# Side Chains Against BadR: A Minibinder Worked Through by Substitution

The target is BadR, a transcriptional activatory protein from Hyphomicrobiales; the sequence shown may be one domain of it.

Target sequence: MTDNAESESRDENGSALYAFFNEIGIINQLFSTAFRRALPDGMTSAQFTVLNHFARLGGERTPAQLAASFQVTKGAITNTLQKLEEKGYVAIATDPKDRRSKIVTVTDKGLAKREETLAATTPALAQVVEELDVSEIKAALPFLQRVRVHLDKARDEIDFADL

Starting binder: SDEEDKEILRERIEFFQERQAIIQRAMEALQEEGSISGFREWLRLLAEYQQLGELININEDFINQ

Structure prediction before any mutation:
Amino acid sequence: MTDNAESESRDENGSALYAFFNEIGIINQLFSTAFRRALPDGMTSAQFTVLNHFARLGGERTPAQLAASFQVTKGAITNTLQKLEEKGYVAIATDPKDRRSKIVTVTDKGLAKREETLAATTPALAQVVEELDVSEIKAALPFLQRVRVHLDKARDEIDFADL
Amino acid sequence: SDEEDKEILRERIEFFQERQAIIQRAMEALQEEGSISGFREWLRLLAEYQQLGELININEDFINQ
């Protein structure tokens, strides 16, 4: 007979854990959808996706690496990269190790444009959340921040292994 | 070509959506149990579900660029 006693005695707490992280996931997806719809004219979602990728990760990438990361075709990436290069947001150079390949980096202008774009979405996103109670949001922030801190610690291999 | 690329992206979206549906059903079963022992697997599935959702959005973006 398997021992279910601890599992059953924790069913209410387990249910709360599932509900909490499920809500966070749904809220994040809904907000991401609203953000994509709030992008200003002159910046397509594909262009922002590329700039944001470099802002998060830094470094240099080939078009093939970008296509693999986004799981799109190299043709689709190349089209977007060409438009970003024309605007000065990325730099594309020939890979010295493979003349048929290119190396892509984001420029300071591209990073600045990403920040400008984030700022431009703010009025539309503020309207989306206008009916939320700000005092309740403020009250919830300390708890959400504690959850983030705990998850950051668990992501470290040493802390996760001790659990 | 451009239209060939877009068709490939549409097929990828369909594949990702089919996988999301399978994952969603598994997550719903674990959530209904509500046990702490299943929570680690549920979190792993949630991460994959969210990654697939992001890939769907990205592929849609590149179709519509």

Everything described here, structures and effects alike, comes from a structure prediction model; no one has reported binding measurements for these designs.

## 1. R44K

The starting design serves as the first parent. Arg44 lies on the binder's helix 2. What happens when R44K swaps one positively charged side chain for another?

Predicted binding is essentially unchanged, so the parent stays as it is. Arg44 has no lasting contact with the target in the parent, and Lys44 has none in the mutant. The substitution also keeps the positive charge, which probably helps explain why so little changes.

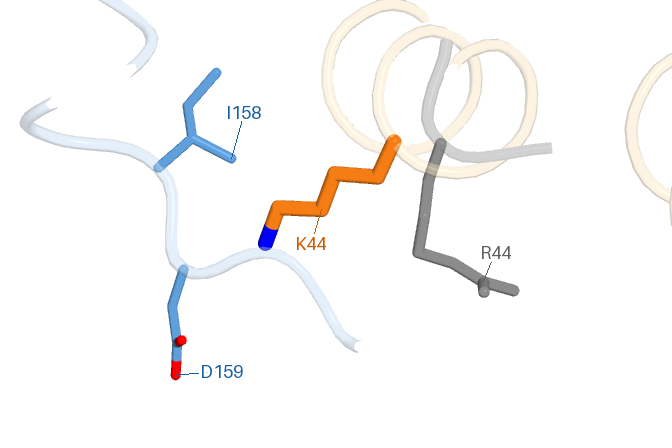
Close-up of R44K with target residues Ile158 and Asp159; the old side chain is gray, the new one orange and the target's residues blue. Only one of the repeated predictions is pictured each time, with dashes for its possible hydrogen bonds; the discussion ignores those that don't recur across predictions.

## 2. N59Y

Asn59 sits towards the end of helix 2. Can this small polar residue give way to tyrosine, which is much larger and aromatic?

N59Y is predicted to be strongly harmful, and the parent is kept. In the parent, the Asn59 side chain hydrogen-bonds to the backbone of the target's Gln71. For the mutant, the model offers no placement reliable enough to read, so the fate of that bond is unknown. A likely reason for the loss is the bulk of the tyrosine ring at a position that held a small side chain.

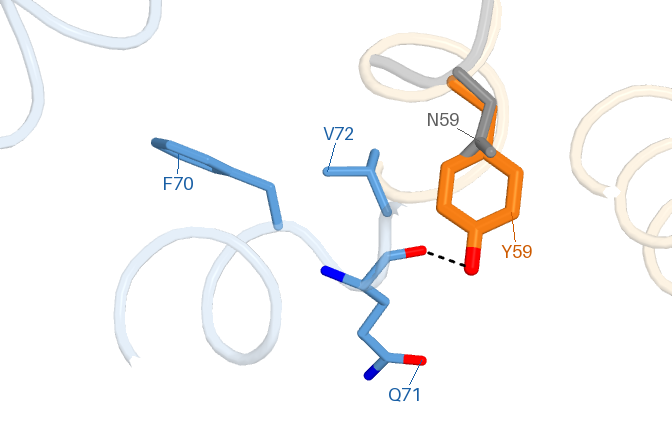
Close-up of N59Y with target residues Phe70, Gln71 and Val72.

## 3. L55I + Q65M

Two substitutions arrive together. On helix 2, leucine becomes its branched isomer isoleucine; in the loop at the binder's end, polar glutamine becomes hydrophobic methionine. Does the pair help?

The double mutant comes out behind in the prediction, and neither change is carried forward. In the parent, Leu55 rests against the target's Gln71. Gln65 hydrogen-bonds to the backbone of target Ala76 and to Thr80, and also touches Asn79. The mutant's pose is too uncertain to show which of these survive. Methionine cannot replace glutamine's side-chain hydrogen bonds, which may contribute, but the pair does not reveal which substitution costs more.

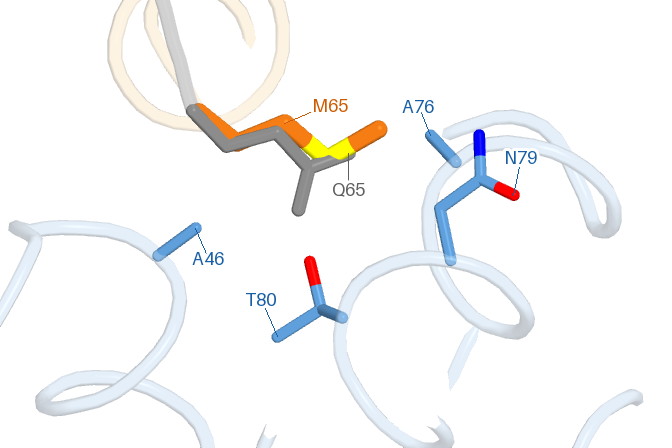
Close-up of Q65M with target residues Ala46, Ala76, Asn79 and Thr80.

## 4. L46Y

Leu46 is on helix 2. Would a larger, aromatic side chain with a hydroxyl group do more here?

L46Y is predicted to be harmless but no improvement, so the parent remains. Leu46 makes only marginal contact with the target's Phe21. Tyr46 instead lies against target Gly25. One light contact is exchanged for another, which may be why predicted binding hardly moves.

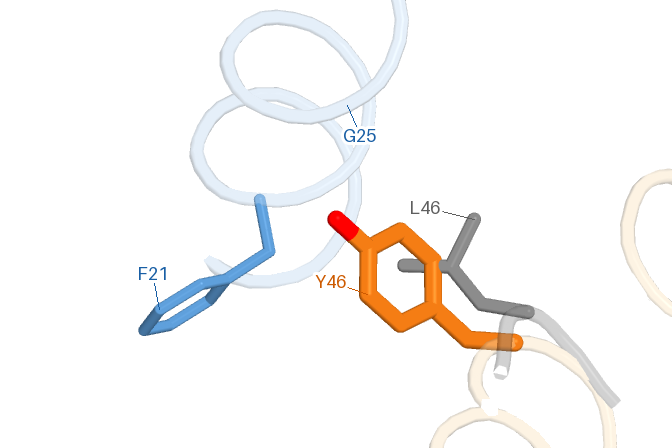
Close-up of L46Y with target residues Phe21 and Gly25.

## 5. L9W

Leu9 is on helix 1. Is there room to replace it with tryptophan, the largest of the standard side chains?

L9W is predicted to destabilize the complex severely, and the parent stands. Leu9 packs against the target's Val72 in the parent. With Trp9, the model cannot commit to a binding arrangement, so there are no new contacts to interpret. Both side chains are largely hydrophobic, so size is the more likely problem: the space that suits leucine may not admit a double ring.

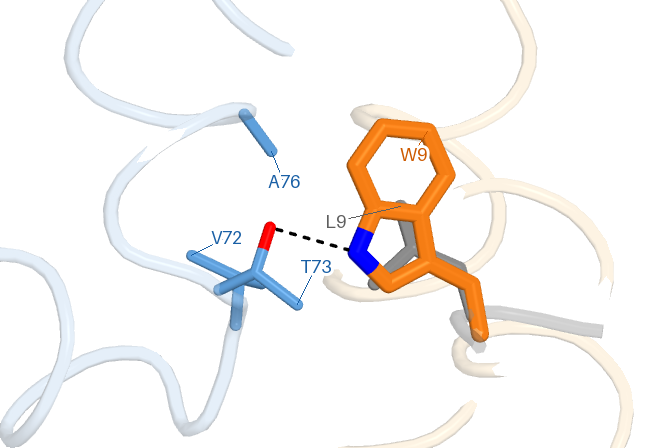
Close-up of L9W with target residues Val72, Thr73 and Ala76.

## 6. L30F + F62H

Here helix 1 gains an aromatic ring at position 30, while helix 2 trades the phenylalanine at position 62 for the more polar histidine. How does the pair fare?

Together they are computed to be unfavorable, and the parent is retained. Leu30 merely grazes the target's Tyr18. Phe62 is far more engaged, packing against target residues Ala46, Phe70, Val72, Ala76, Ile77 and Thr80. The mutant has no dependable pose. Placing a more polar ring among mostly hydrophobic neighbors is a plausible cause, though L30F could share the blame.

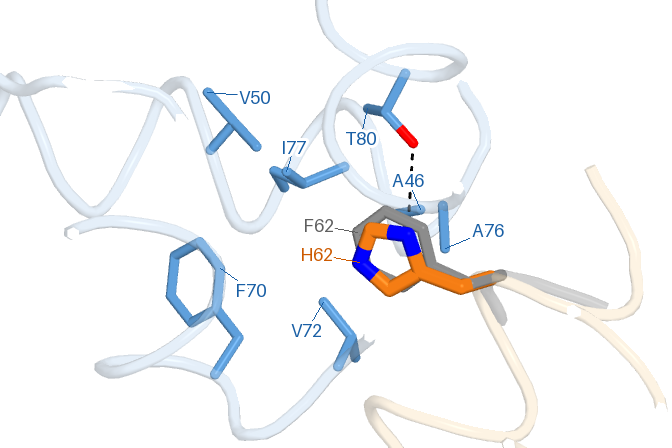
Close-up of F62H with target residues Ala46, Val50, Phe70, Val72, Ala76, Ile77 and Thr80.

## 7. N59F

Position 59 on helix 2 returns, this time with phenylalanine: an aromatic ring like tyrosine's, without the hydroxyl. Does that make the ring acceptable?

Predicted binding is greatly reduced, and the parent keeps Asn59. The original side chain's hydrogen bond to the backbone of target Gln71 is one that phenylalanine cannot make. Again the model gives no trustworthy pose. Since tyrosine and phenylalanine both fare very badly here, the bulky ring they share is a more likely culprit than tyrosine's hydroxyl.

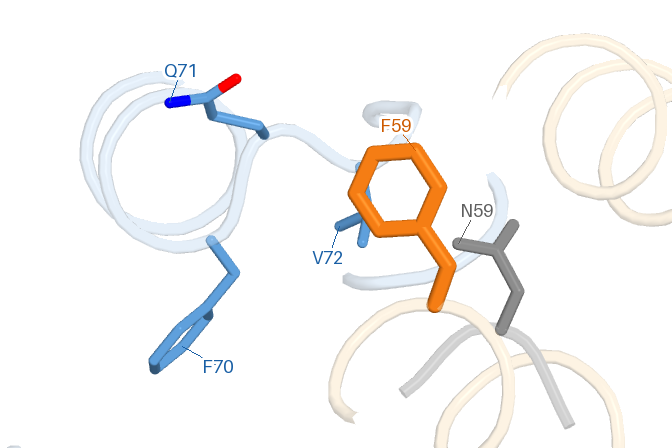
Close-up of N59F with target residues Phe70, Gln71 and Val72.

## 8. F39P + F62L

Both substitutions remove a phenylalanine from helix 2. Position 39 receives proline, and position 62 receives leucine, which is still hydrophobic but not aromatic. Can the binder absorb both?

The double mutant falls far behind in the prediction, leaving the parent in place. Phe39 packs on the target's Leu17, Tyr18 and Phe21, and its backbone hydrogen-bonds to Tyr18. Phe62 packs on Ala46, Phe70, Val72, Ala76, Ile77 and Thr80 of the target. No confident arrangement emerges for the mutant. Proline tends to disrupt helices, which may matter here, but the two effects cannot be separated.

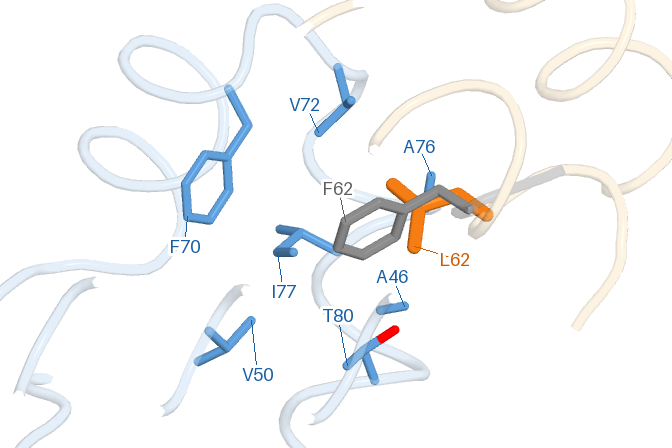
Close-up of F62L with target residues Ala46, Val50, Phe70, Val72, Ala76, Ile77 and Thr80.

## 9. F16W

Phe16, on helix 1, becomes tryptophan: aromatic for aromatic, but larger. Is the extra size useful?

Predicted binding is about the same, and the parent does not change. Phe16 packs on the target's Gln71, and Trp16 does likewise. Elsewhere, binder Asn59 gains a hydrogen bond to the backbone of target Phe70, while binder Arg12 loses its bond to the backbone of Val72. The preserved aromatic contact, with one bond gained and one lost, is consistent with a neutral result.

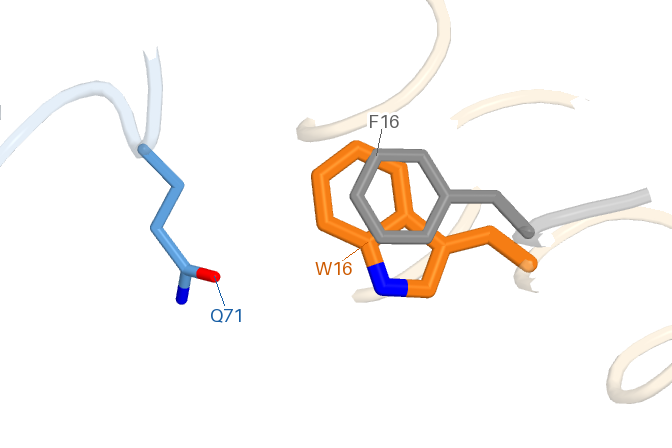
Close-up of F16W with target residue Gln71.

## 10. L55M + N59V

Two neighboring parts of helix 2 change together: leucine becomes the more flexible methionine, and polar asparagine becomes compact, hydrophobic valine. What is the net effect?

The pair is predicted to be neutral, so the parent carries on unaltered. Met55 keeps Leu55's packing on the target's Gln71. Val59 gives up Asn59's hydrogen bond to the Gln71 backbone but packs on that same residue, and binder Asp61 gains a hydrogen bond to target Thr49. The new contacts may offset the lost bond. Valine is also much smaller than the aromatic rings that fail at position 59.

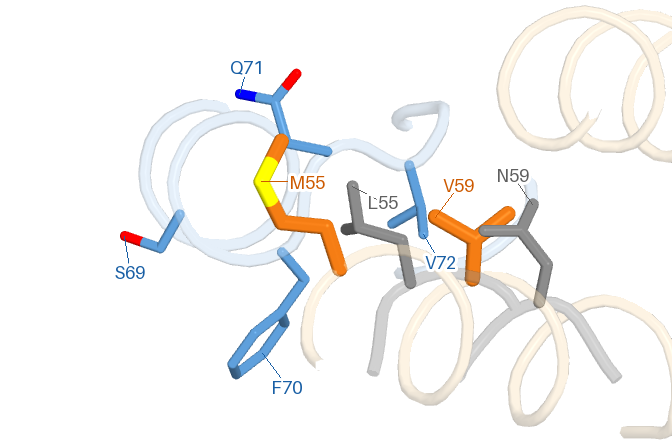
Close-up of L55M + N59V with target residues Ser69, Phe70, Gln71 and Val72.

## 11. E48Q

Glu48 is on helix 2. Glutamine is similar in size but carries no negative charge. Does losing that charge matter?

E48Q comes out ahead in the prediction and becomes part of the parent. Neither Glu48 nor Gln48 makes a lasting contact with the target, so the contacts do not account for the gain. Removing a negative charge may ease longer-range repulsion from acidic residues at the site, such as the target's Asp159 and Asp162, but that is only an inference.

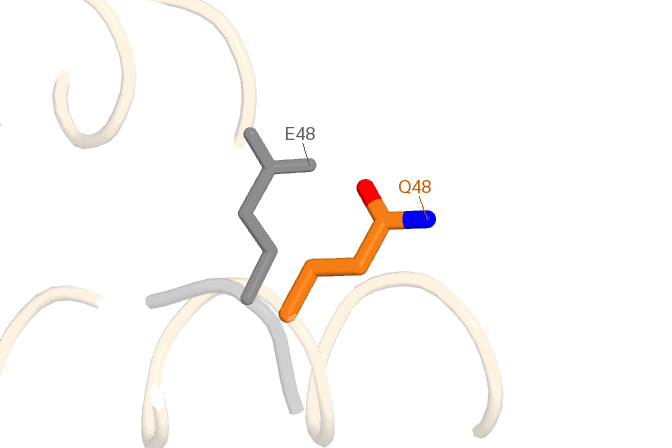
Close-up of E48Q, with no target residue close enough to be drawn.

## 12. Q50N

The parent now contains E48Q. At position 50 on helix 2, asparagine would keep glutamine's polar group on a shorter side chain. Is the shorter version good enough?

Q50N is computed to be unfavorable, and Gln50 stays. In the parent, Gln50 makes slight contact with the target's Gly25; Asn50 has no stable contact at all. The lost reach probably contributes, though so light a touch may not explain the whole decline.

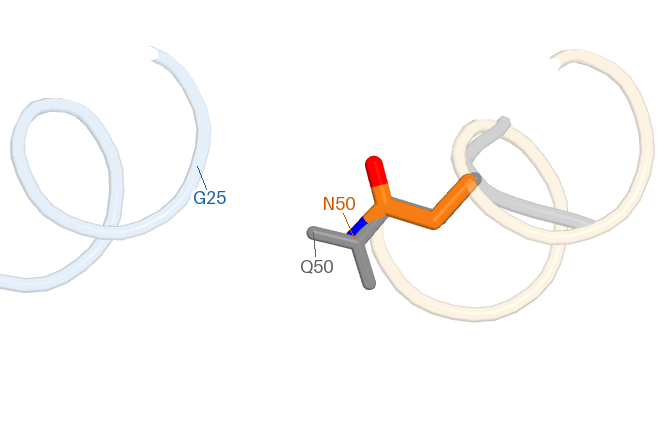
Close-up of Q50N with target residue Gly25.

## 13. L46M + Q51K

Helix 2 takes two substitutions: flexible methionine for leucine at position 46, and positively charged lysine for neutral glutamine at position 51. Do they help the parent?

The double mutant is predicted to stabilize the complex, and both substitutions join E48Q in the parent. The direct contacts barely register this. Met46 grazes the target's Phe21 much as Leu46 does, and position 51 has no steady contact before or after. Binder Ile58 does gain packing on target Thr49. Lysine's positive charge may suit the acidic residues nearby, but the credit cannot be divided between the two.

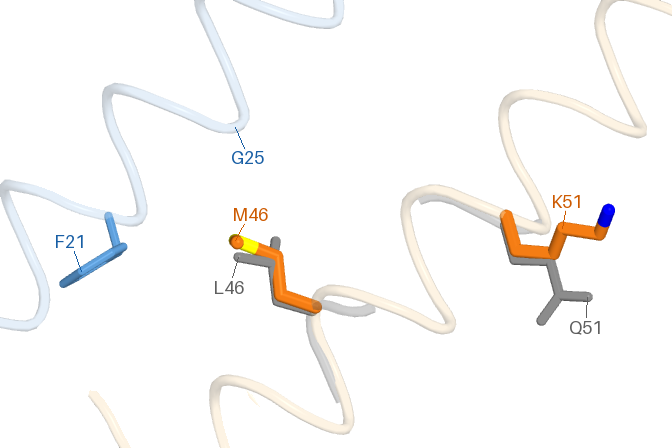
Close-up of L46M + Q51K with target residues Phe21 and Gly25.

## 14. A47G

Ala47 is on helix 2, and glycine removes its one small methyl group. Is anything lost?

Predicted binding is practically unchanged, and the parent retains alanine. Position 47 has no stable target contact in either version. The mutant does lose packing between binder Asp5 and target Thr73, without a clear penalty. Glycine is generally less favorable than alanine in helices, but any such cost is too small to show here.

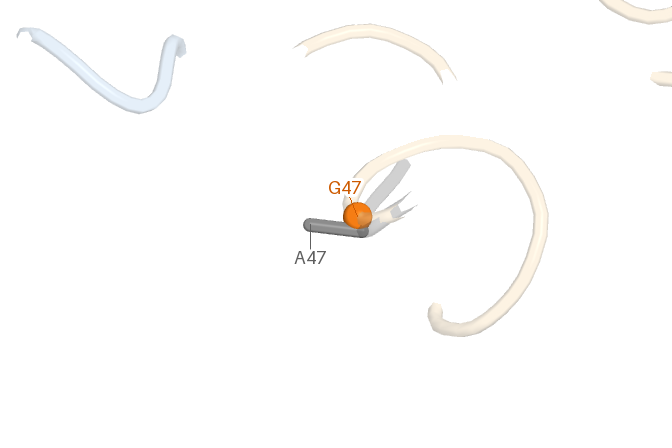
Close-up of A47G, with no target residue close enough to be drawn.

## 15. Y49H

Tyr49, also on helix 2, becomes histidine, a smaller and more polar aromatic. Does the interface notice?

Y49H is predicted to be harmless, with no advantage, so Tyr49 remains. Both side chains make only a fleeting contact with the target's Gln29. Where the original residue contributes so little direct contact, a change of ring is unlikely to matter much.

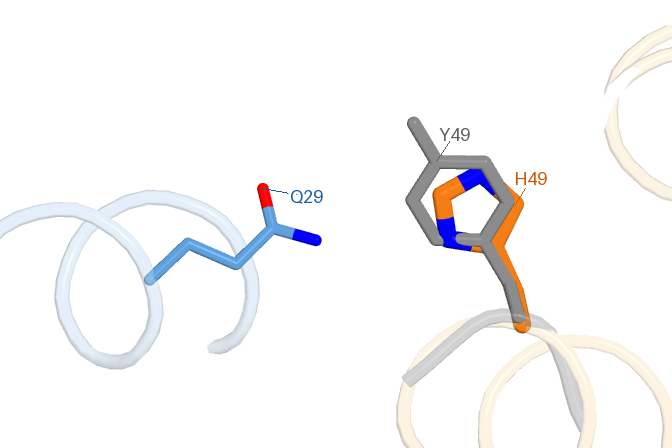
Close-up of Y49H with target residue Gln29.

## 16. F39G

Position 39 is tested on its own here. Glycine removes the entire phenylalanine side chain from helix 2. How much does that side chain matter?

F39G is predicted to destabilize the complex, and the parent keeps Phe39. The parent residue packs on the target's Leu17, Tyr18 and Phe21, and its backbone hydrogen-bonds to Tyr18. Gly39 holds none of these contacts steadily. Losing a large hydrophobic surface is the probable reason, and this single substitution shows that position 39 matters in its own right.

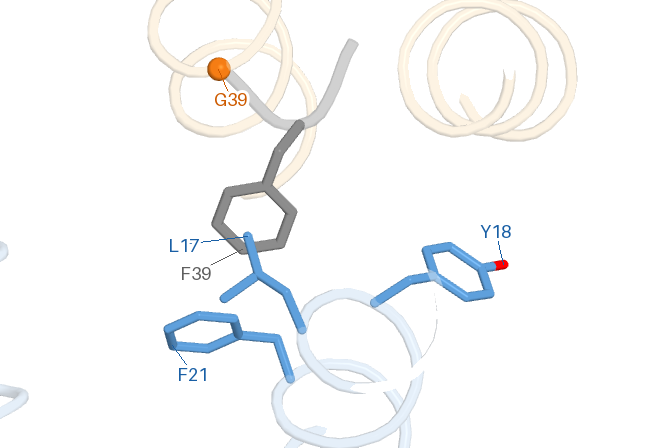
Close-up of F39G with target residues Leu17, Tyr18 and Phe21.

## 17. L55Y + Q65F

Positions 55 and 65 change together again, this time to tyrosine and phenylalanine. Can aromatic rings do better at the two sites?

The pair comes out behind in the prediction, and the parent is unchanged. Tyr55 keeps the contact with target Gln71 and adds Phe70. Phe65 still packs on target Asn79 but loses Gln65's hydrogen bonds to the Ala76 backbone and to Thr80. Binder Asp5 also loses its hydrogen bond to Thr73. These lost polar contacts may outweigh the added packing, although the separate contributions remain unknown.

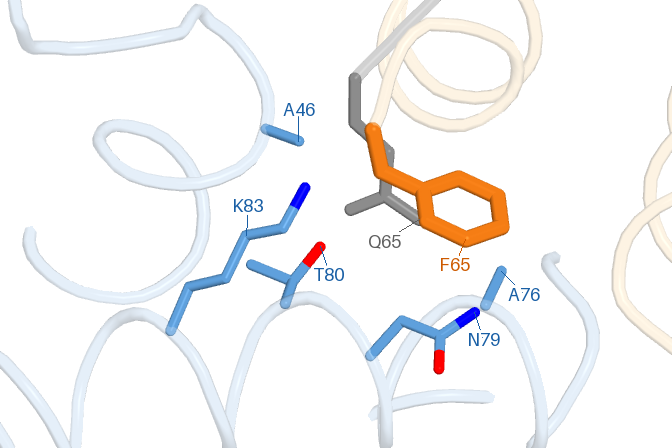
Close-up of Q65F with target residues Ala46, Ala76, Asn79, Thr80 and Lys83.

## 18. D5N

Asp5 is near the start of helix 1. Asparagine has nearly the same size but no negative charge. Is the charge needed?

Predicted binding stays level, so the parent retains Asp5. Aspartate hydrogen-bonds to the target's Thr73 and packs on Thr73 and Gly75. Asparagine preserves the hydrogen bond and the Gly75 contact, losing only the packing on Thr73. A polar side chain of this size appears sufficient, with or without the charge.

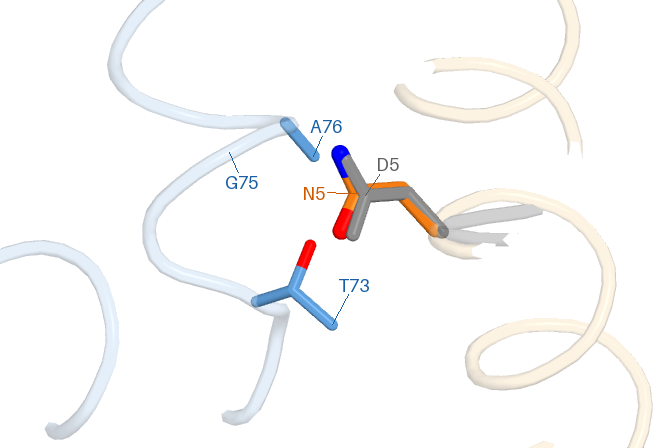
Close-up of D5N with target residues Thr73, Gly75 and Ala76.

## 19. N59Q

Position 59 now receives glutamine, which keeps asparagine's polar group and adds length. Is this change better suited to helix 2?

N59Q is predicted to be helpful and enters the parent. Asn59 hydrogen-bonds to the backbone of target Gln71; Gln59 reaches the backbones of both Phe70 and Gln71. Elsewhere, binder Gln50 packs on Gly25, Glu54 forms a salt bridge with Arg36, and Asp61 hydrogen-bonds to Thr49. Against that, Ile58 loses Thr49 and Gln65 loses its bond to the Ala76 backbone. The longer polar side chain probably helps by making the additional backbone bond.

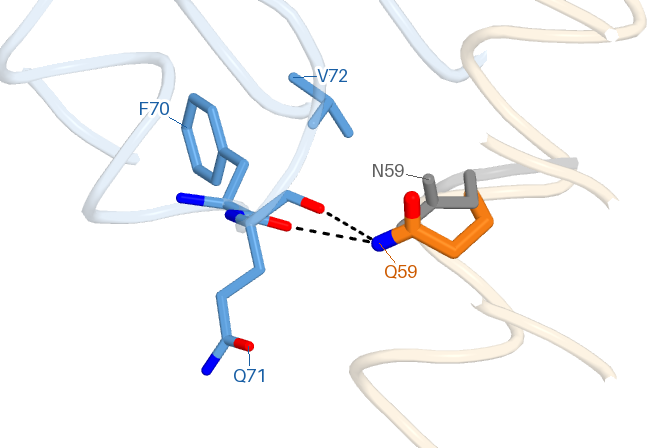
Close-up of N59Q with target residues Phe70, Gln71 and Val72.

The overall best design combines E48Q, L46M + Q51K and N59Q, and its predicted binding is far better than that of the starting binder.

Final binder: SDEEDKEILRERIEFFQERQAIIQRAMEALQEEGSISGFREWLRLMAQYQKLGELINIQEDFINQ

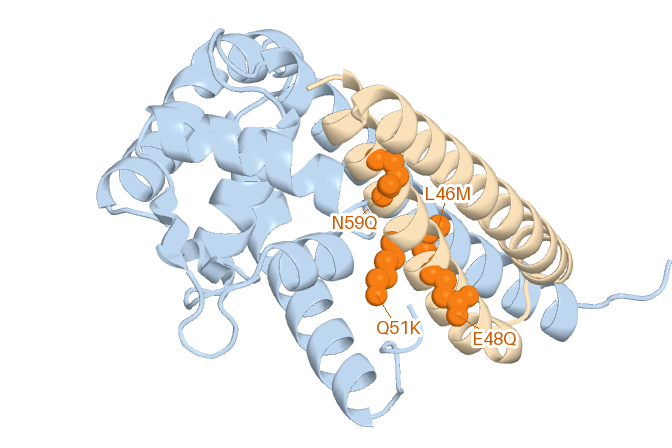
The whole final complex, with the target in pale blue, the binder in pale orange and the side chains that differ from the start as orange spheres.

## What this target wants from a binder

The predictions favor a large hydrophobic side chain at position 39, against target residues Leu17, Tyr18 and Phe21; removing it alone is harmful. Phe62 fills another mostly hydrophobic site, and both mutants that replace it do poorly, but each carries a second substitution, so its importance is likely rather than isolated. At position 9, leucine is favored over tryptophan. Position 16 accepts either phenylalanine or tryptophan.

Along the stretch from Phe70 to Val72, the target offers backbone groups for polar side chains. Glutamine is the best choice tried at position 59, while large aromatics there are strongly disfavored. Arg12 also bonds to this stretch, and Asp61 pairs with target Arg36, but neither was substituted, so their importance remains untested.

Length matters at position 50, where glutamine is favored over asparagine. At position 65, glutamine's polar contacts seem worth keeping, although its replacements were tried only alongside changes at position 55. Leucine or methionine seems suitable at position 55.

On the face of helix 2 near the target's acidic tail, the predictions favor a neutral residue over a negative one at position 48, and perhaps a positive one at position 51. Positions 5, 44, 47 and 49 tolerate the modest changes tried. The broad pattern is to keep the hydrophobic anchors, satisfy the exposed backbone with polar side chains of sufficient length, and avoid forcing bulky rings into positions 9 and 59.